# Nanobody variants against a YchJ-like protein

The target is a YchJ-like middle NTF2-like domain-containing protein from Bacteroidota, or possibly one domain of it. Its site combines helices bearing aromatic and aliphatic side chains with strands that offer backbone hydrogen bonds, further hydrophobic surface and several glutamates.

Target sequence: MNCYCGSLKPYKNCCEIAHNQLAQVKTAEQLMRSRYSAFVLANGDYLMESHHSSTRPIKEKKAITNWAKSVQWIKLEVLETSKGKEQDNEGTVTFNAYFYENGNVEVIHEKSAFIKENNTWKYLGYSK

Starting nanobody (VHH, 121 residues): EVKLVESGGGLVQPGGSLRLSCAASGRFNGVGYMGWYRQTPGKQRDLVAGISSLGDTNYGDSVKGRFTISRDNTKNTVYLQMNSLKPEDTAVYYCAARVFLSFGLPPERYWGQGTQVTVSS

Folding the sequences together gives this model.
Amino acid sequence: MNCYCGSLKPYKNCCEIAHNQLAQVKTAEQLMRSRYSAFVLANGDYLMESHHSSTRPIKEKKAITNWAKSVQWIKLEVLETSKGKEQDNEGTVTFNAYFYENGNVEVIHEKSAFIKENNTWKYLGYSK
Amino acid sequence: EVKLVESGGGLVQPGGSLRLSCAASGRFNGVGYMGWYRQTPGKQRDLVAGISSLGDTNYGDSVKGRFTISRDNTKNTVYLQMNSLKPEDTAVYYCAARVFLSFGLPPERYWGQGTQVTVSS
Repeated sequence: MNCYCGSLKPYKNCCEIAHNQLAQVKTAEQLMRSRYSAFVLANGDYLMESHHSSTRPIKEKKAITNWAKSVQWIKLEVLETSKGKEQDNEGTVTFNAYFYENGNVEVIHEKSAFIKENNTWKYLGYSK
Repeated sequence: EVKLVESGGGLVQPGGSLRLSCAASGRFNGVGYMGWYRQTPGKQRDLVAGISSLGDTNYGDSVKGRFTISRDNTKNTVYLQMNSLKPEDTAVYYCAARVFLSFGLPPERYWGQGTQVTVSS
């Protein structure tokens, strides 16, 4: 099956690689796509592991997982990236995530900040 | 700290119009579903109108055809245009919004302080 993140690759050749071994993620965009797929799969462990330690919401893991299960995810649109290449130590990814919640299609629009921690890409939070 | 601030309430004659607005401010990524609710003393808050982040609307039966909800996502502001007001519309009107602090956190619902609408007879 094609990956949940909207790439034209099978999941096994896309976000599953990241879900099996986070260190294999080479770019901020790859990390963002893998985190979106983790929301689709309600993979709370991956969402914590891929979150930068300084901002990681350990206390919210169950709530995030339950929310991810409660909605029907539709698609991810990656709109723009800045830095975040393999040679970079930081970057941003701007995206739309579409989901169905309580009878409505909703969209989350975010410019997400990513930074390397121990040479591994991590989600830091939203960027202005 | 997220804040929702309503404005536009007041006193109006039956048949008149008012336009309410509510702006979300603070440190957050974005706002999902927004809505207007109203409450009379001693009663529960009732849905007046709601609008999704993509603009899909829903209305309470008693206001359909008279009220129109809209939003400006660049200002994180929701509006309620209230036409053909009746004494029965007298209430405190509350704004509510589902706020996404970041995509890494669960969303939460926030409420404004409310604005009084009085339709005098």

Numbering is sequential along each chain and follows no antibody scheme. All structures and binding changes here are computed predictions, not measurements.

Candidate 1. N29->F replaces a CDR1 asparagine that hydrogen-bonds to target E110 and the H109 backbone, and lies against E110 and Y126. The predicted change in binding is a large decrease from the starting design. The variant cannot be placed reliably on the target, so its contacts are unknown. A phenyl ring probably fits poorly where a small amide supplies hydrogen bonds.

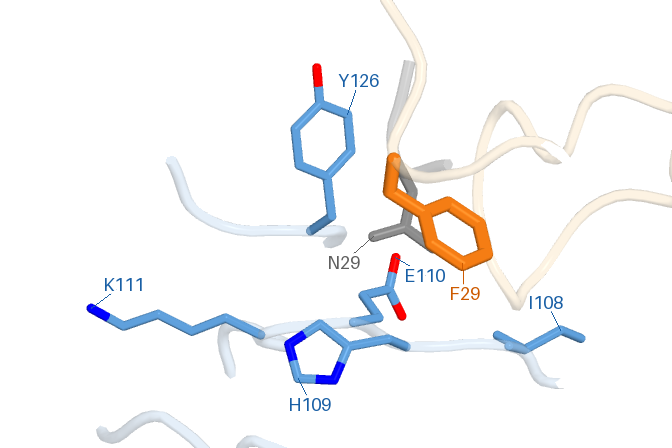
N29->F near target H109, E110 and Y126, with the old side chain gray, the new one orange and target residues blue. Here and below, any dashes link polar atoms that lie close in one sampled model; the text follows the consensus of the predictions, so the two can differ.

Candidate 2. Y33->P replaces a CDR1 tyrosine resting on target N104. Against the starting design, it likely wins on binding, and it is carried forward. P33 sits against target E106, and binder L105 gains contact with target E60. The compact, rigid proline may steady the loop or let it settle closer to the strand.

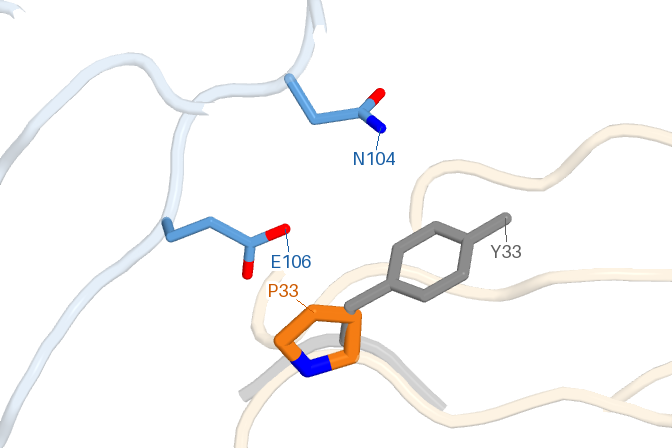
Y33->P with target N104 and E106.

Candidate 3. G104->T adds a side chain to a CDR3 glycine that only grazes target R35, H51, P57, I64 and Y123. Built from the best design so far, the variant is predicted to be a much weaker binder. T104 hydrogen-bonds to target R35 and meets F39 and I64, but binder L105 loses target P57. Despite the added contacts, the loop may need glycine's small size or backbone freedom.

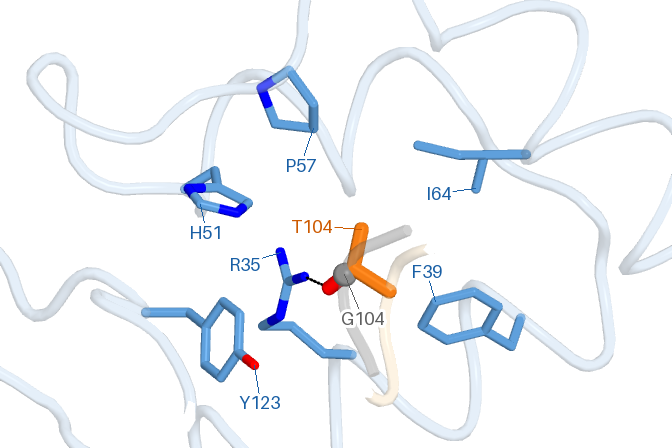
G104->T among target R35, F39, P57 and I64.

Candidate 4. D56->S replaces a CDR2 aspartate in marginal contact with target N104. It pushes predicted binding upward and joins P33 in the best design so far. S56 is just as peripheral, so contacts do not explain the gain. One possibility is that shedding a negative charge helps near the target's acidic E101 and E106.

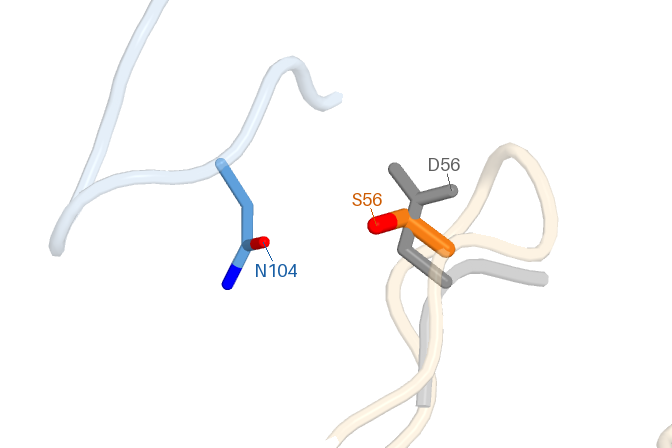
D56->S beside target N104.

Candidate 5. S102->I changes a CDR3 serine that lightly brushes target E110, Y123 and Y126. As modeled, it appears to impair binding severely. I102 leans on target Y126, but binder F28 loses its backbone hydrogen bond to that residue, and binder F100 and P106 lose target W67 and E60, respectively. The branched side chain seems to win its contact by displacing its neighbors.

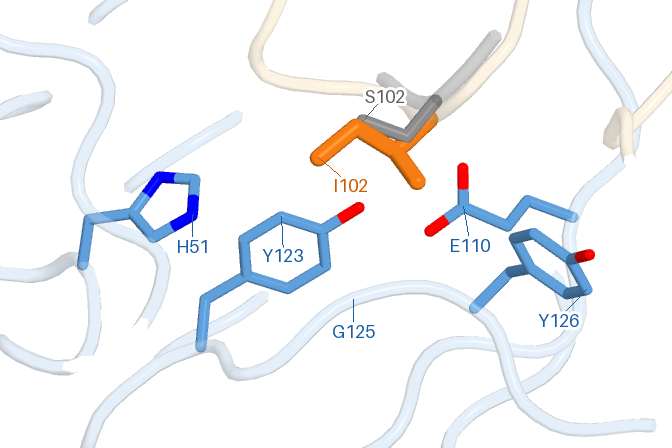
S102->I with target E110, Y123 and Y126.

Candidate 6. S52->K lengthens a CDR2 side chain lying against target N104. The computed result is a large drop in binding. K52 keeps that contact and adds a hydrogen bond to N104. However, the binder's S53 backbone loses its bond to target E106, and binder N29 loses its bond to the target's H109 backbone. Lysine's length may pry the loops from the strand.

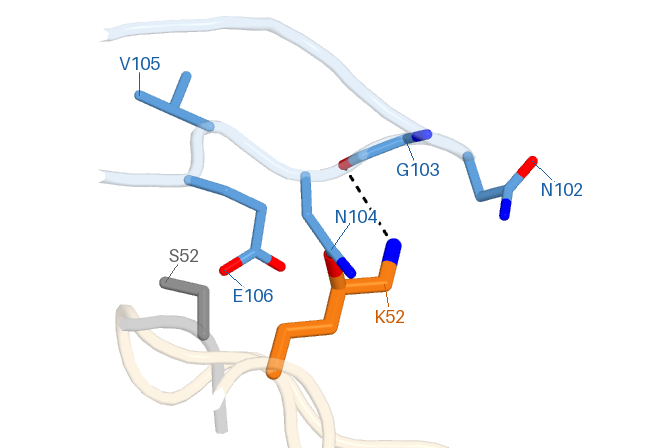
S52->K beside target N104, V105 and E106.

Candidate 7. P106->M replaces a CDR3 proline nestled against the target's helical E60, A63 and I64. Against the best design so far, it likely loses on binding. M106 touches target A63 and W67, while binder F100 loses W67 and binder L105 loses target E60. Flexible methionine may loosen the loop and compete with F100 for the tryptophan.

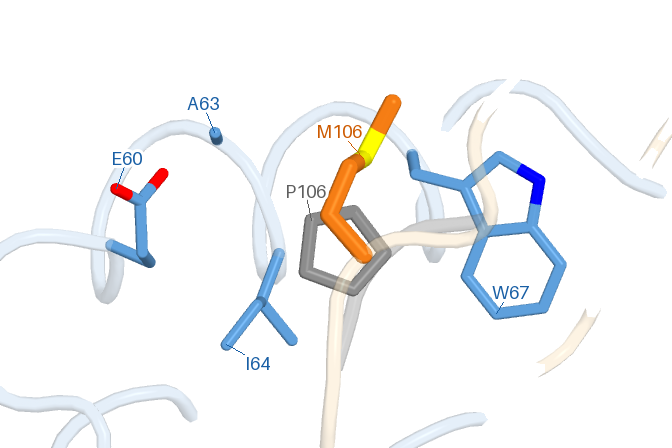
P106->M with target E60, A63, I64 and W67.

Candidate 8. N29->F is now made alongside P33 and S56. Here the asparagine hydrogen-bonds to the target's H109 backbone and rests on E110 and Y126. The variant is expected to be a far weaker binder than the best design so far. Again no reliable placement emerges, which suggests that the mismatch persists despite the replacements elsewhere.

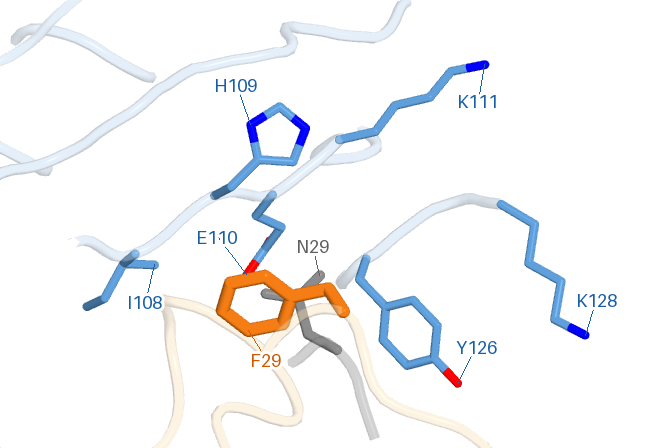
N29->F with target H109, E110, Y126 and K128.

Candidate 9. P107->S replaces a CDR3 proline lying on target W67. It pushes predicted binding sharply downward. Serine hardly reaches W67, binder F100 also loses that contact, and binder L105 leaves target E60. Proline rings sit well on aromatic faces, and this one probably also holds the surrounding loop in shape.

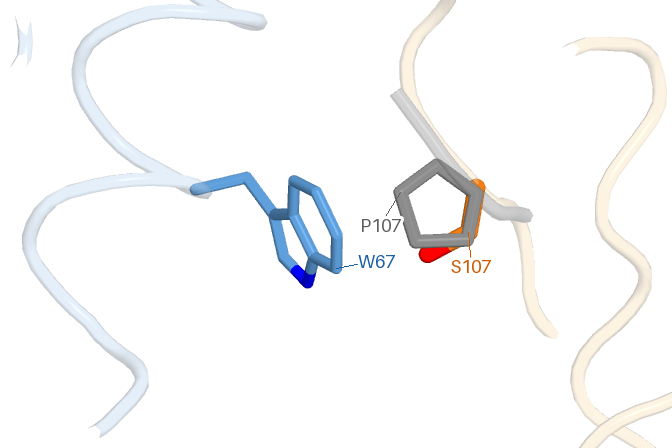
P107->S beside target W67.

Candidate 10. S52->Q puts a neutral amide in place of the serine next to target N104. In the model, it appears to impair binding greatly. Q52 still touches N104, and binder S56 gains a hydrogen bond there, but binder S53 loses its bond to the target's V107 backbone and binder L105 loses target E60. Since lysine and glutamine both disturb S53, size is a likelier cause than charge.

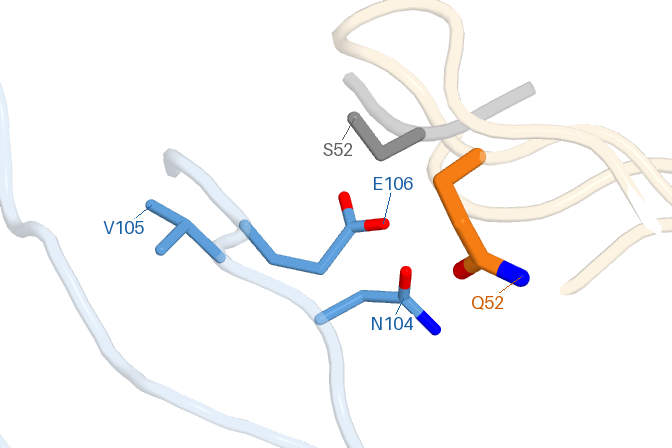
S52->Q with target N104, V105 and E106.

Candidate 11. G104->I places a bulky hydrophobic residue where glycine skims target R35, H51, P57, I64 and Y123. Predicted binding shows a large decrease. No dependable structure of the complex results. Together with the threonine variant, this suggests that the loop has no room here for a branched side chain, whether polar or not.

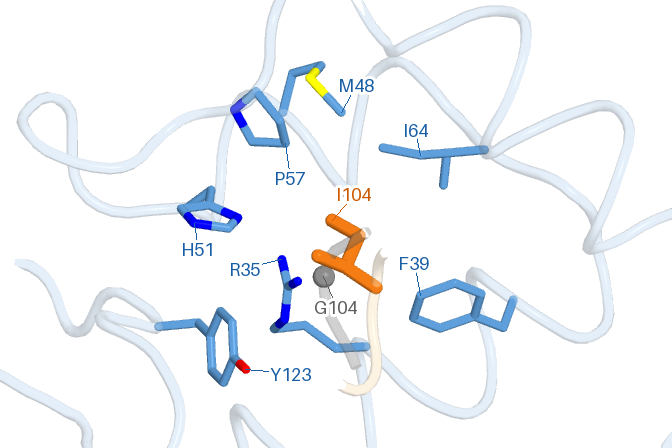
G104->I among target R35, H51, P57, I64 and Y123.

Candidate 12. R98->K changes the CDR3 arginine that forms a salt bridge with target E101. It likely beats the best design so far on binding, and is carried forward with P33 and S56. K98 keeps the salt bridge and also lies against E101, although binder L105 loses target E60. The slimmer lysine may fit the glutamate better while supplying the same charge.

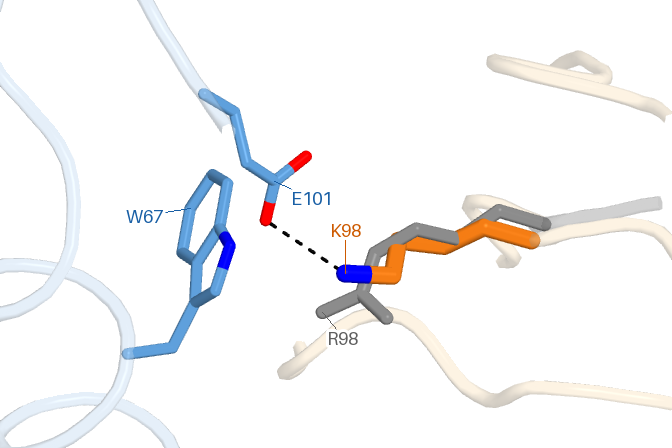
R98->K with target W67 and E101.

Candidate 13. F28->L changes a CDR1 residue whose backbone hydrogen-bonds to target Y126. The variant is predicted to be a weaker binder than the best design so far. L28 loses that bond and scarcely meets Y126, although binder N29 gains a hydrogen bond to target E110. The aromatic ring may help indirectly, by positioning the CDR1 backbone.

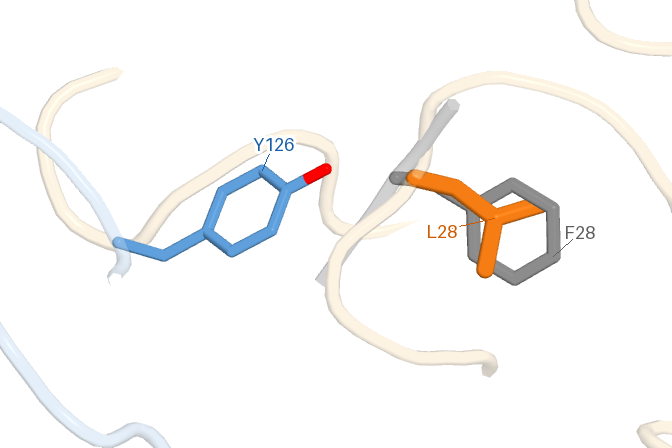
F28->L beside target Y126.

Candidate 14. S56->Q extends the CDR2 serine that just reaches target N104. It leaves predicted binding about where it is, and S56 stays. Q56 rests on target N104 and hydrogen-bonds to it and to the V105 backbone. These bonds may only repay the cost of ordering and desolvating a longer side chain. The tie also fits the idea that what matters here is losing aspartate's charge.

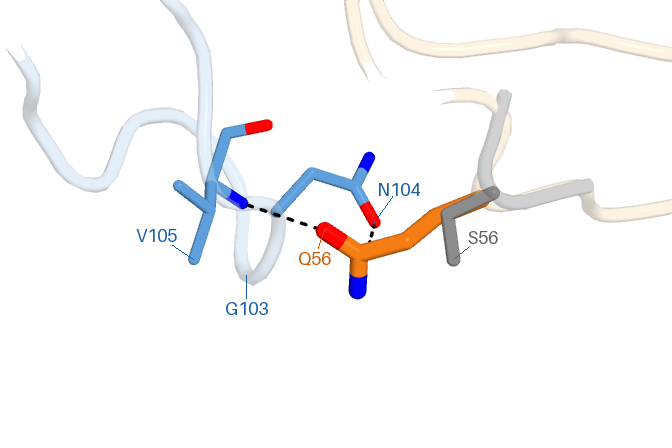
S56->Q with target G103, N104 and V105.

Candidate 15. S53->E replaces a CDR2 serine that hydrogen-bonds to target E106 through both backbone and side chain, and also bonds to the target's V107 backbone. As modeled, it appears to weaken binding. E53 keeps its backbone bond to E106 and touches V107, but the hydroxyl's bonds are gone. Repulsion from target E106 may add to the cost.

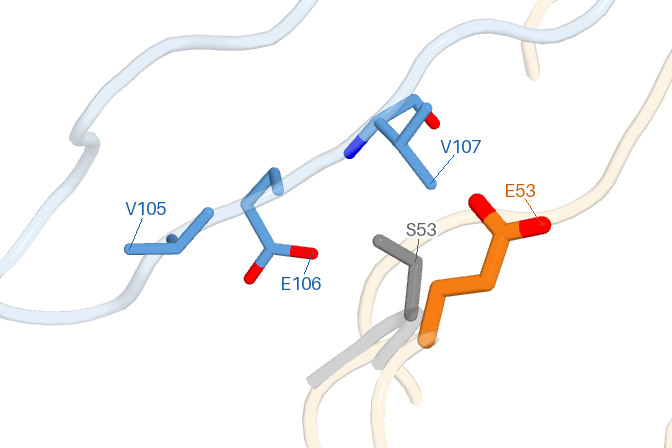
S53->E with target V105, E106 and V107.

The best design overall is candidate 12, which carries Y33->P, D56->S and R98->K. It is predicted to bind far better than the start, and its interface is modeled with confidence.

Final sequence: EVKLVESGGGLVQPGGSLRLSCAASGRFNGVGPMGWYRQTPGKQRDLVAGISSLGSTNYGDSVKGRFTISRDNTKNTVYLQMNSLKPEDTAVYYCAAKVFLSFGLPPERYWGQGTQVTVSS

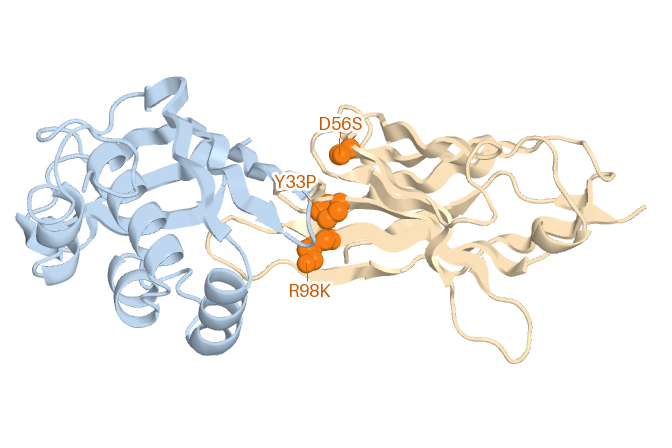
The final complex, with the target pale blue, the binder pale orange and the side chains that differ from the start as orange spheres.

The predictions favor a binder whose CDR3 covers the target's hydrophobic surface. Binder F103 sits among target M32, F39, W73, F95 and I108, and binder F100 meets target W67, F99 and I108, though neither position is varied here. Prolines at binder 106 and 107 suit the helix bearing target I64 and W67. The loop does best with a small serine at 102, glycine at 104, and lysine at 98 to pair with target E101.

Along the strands, the predictions favor small polar side chains that reach the target's backbone: binder N29 to target H109, and binder S53 to target V107, with a small S52 alongside. They also prefer phenylalanine at binder 28, proline at 33 and a neutral residue at 56. They disfavor added bulk at 29, 52, 102 and 104, acidic side chains at 53 and 56, and the loss of either of those CDR3 prolines. A new contact tends not to improve predicted binding when it disturbs its neighbors' hydrogen bonds.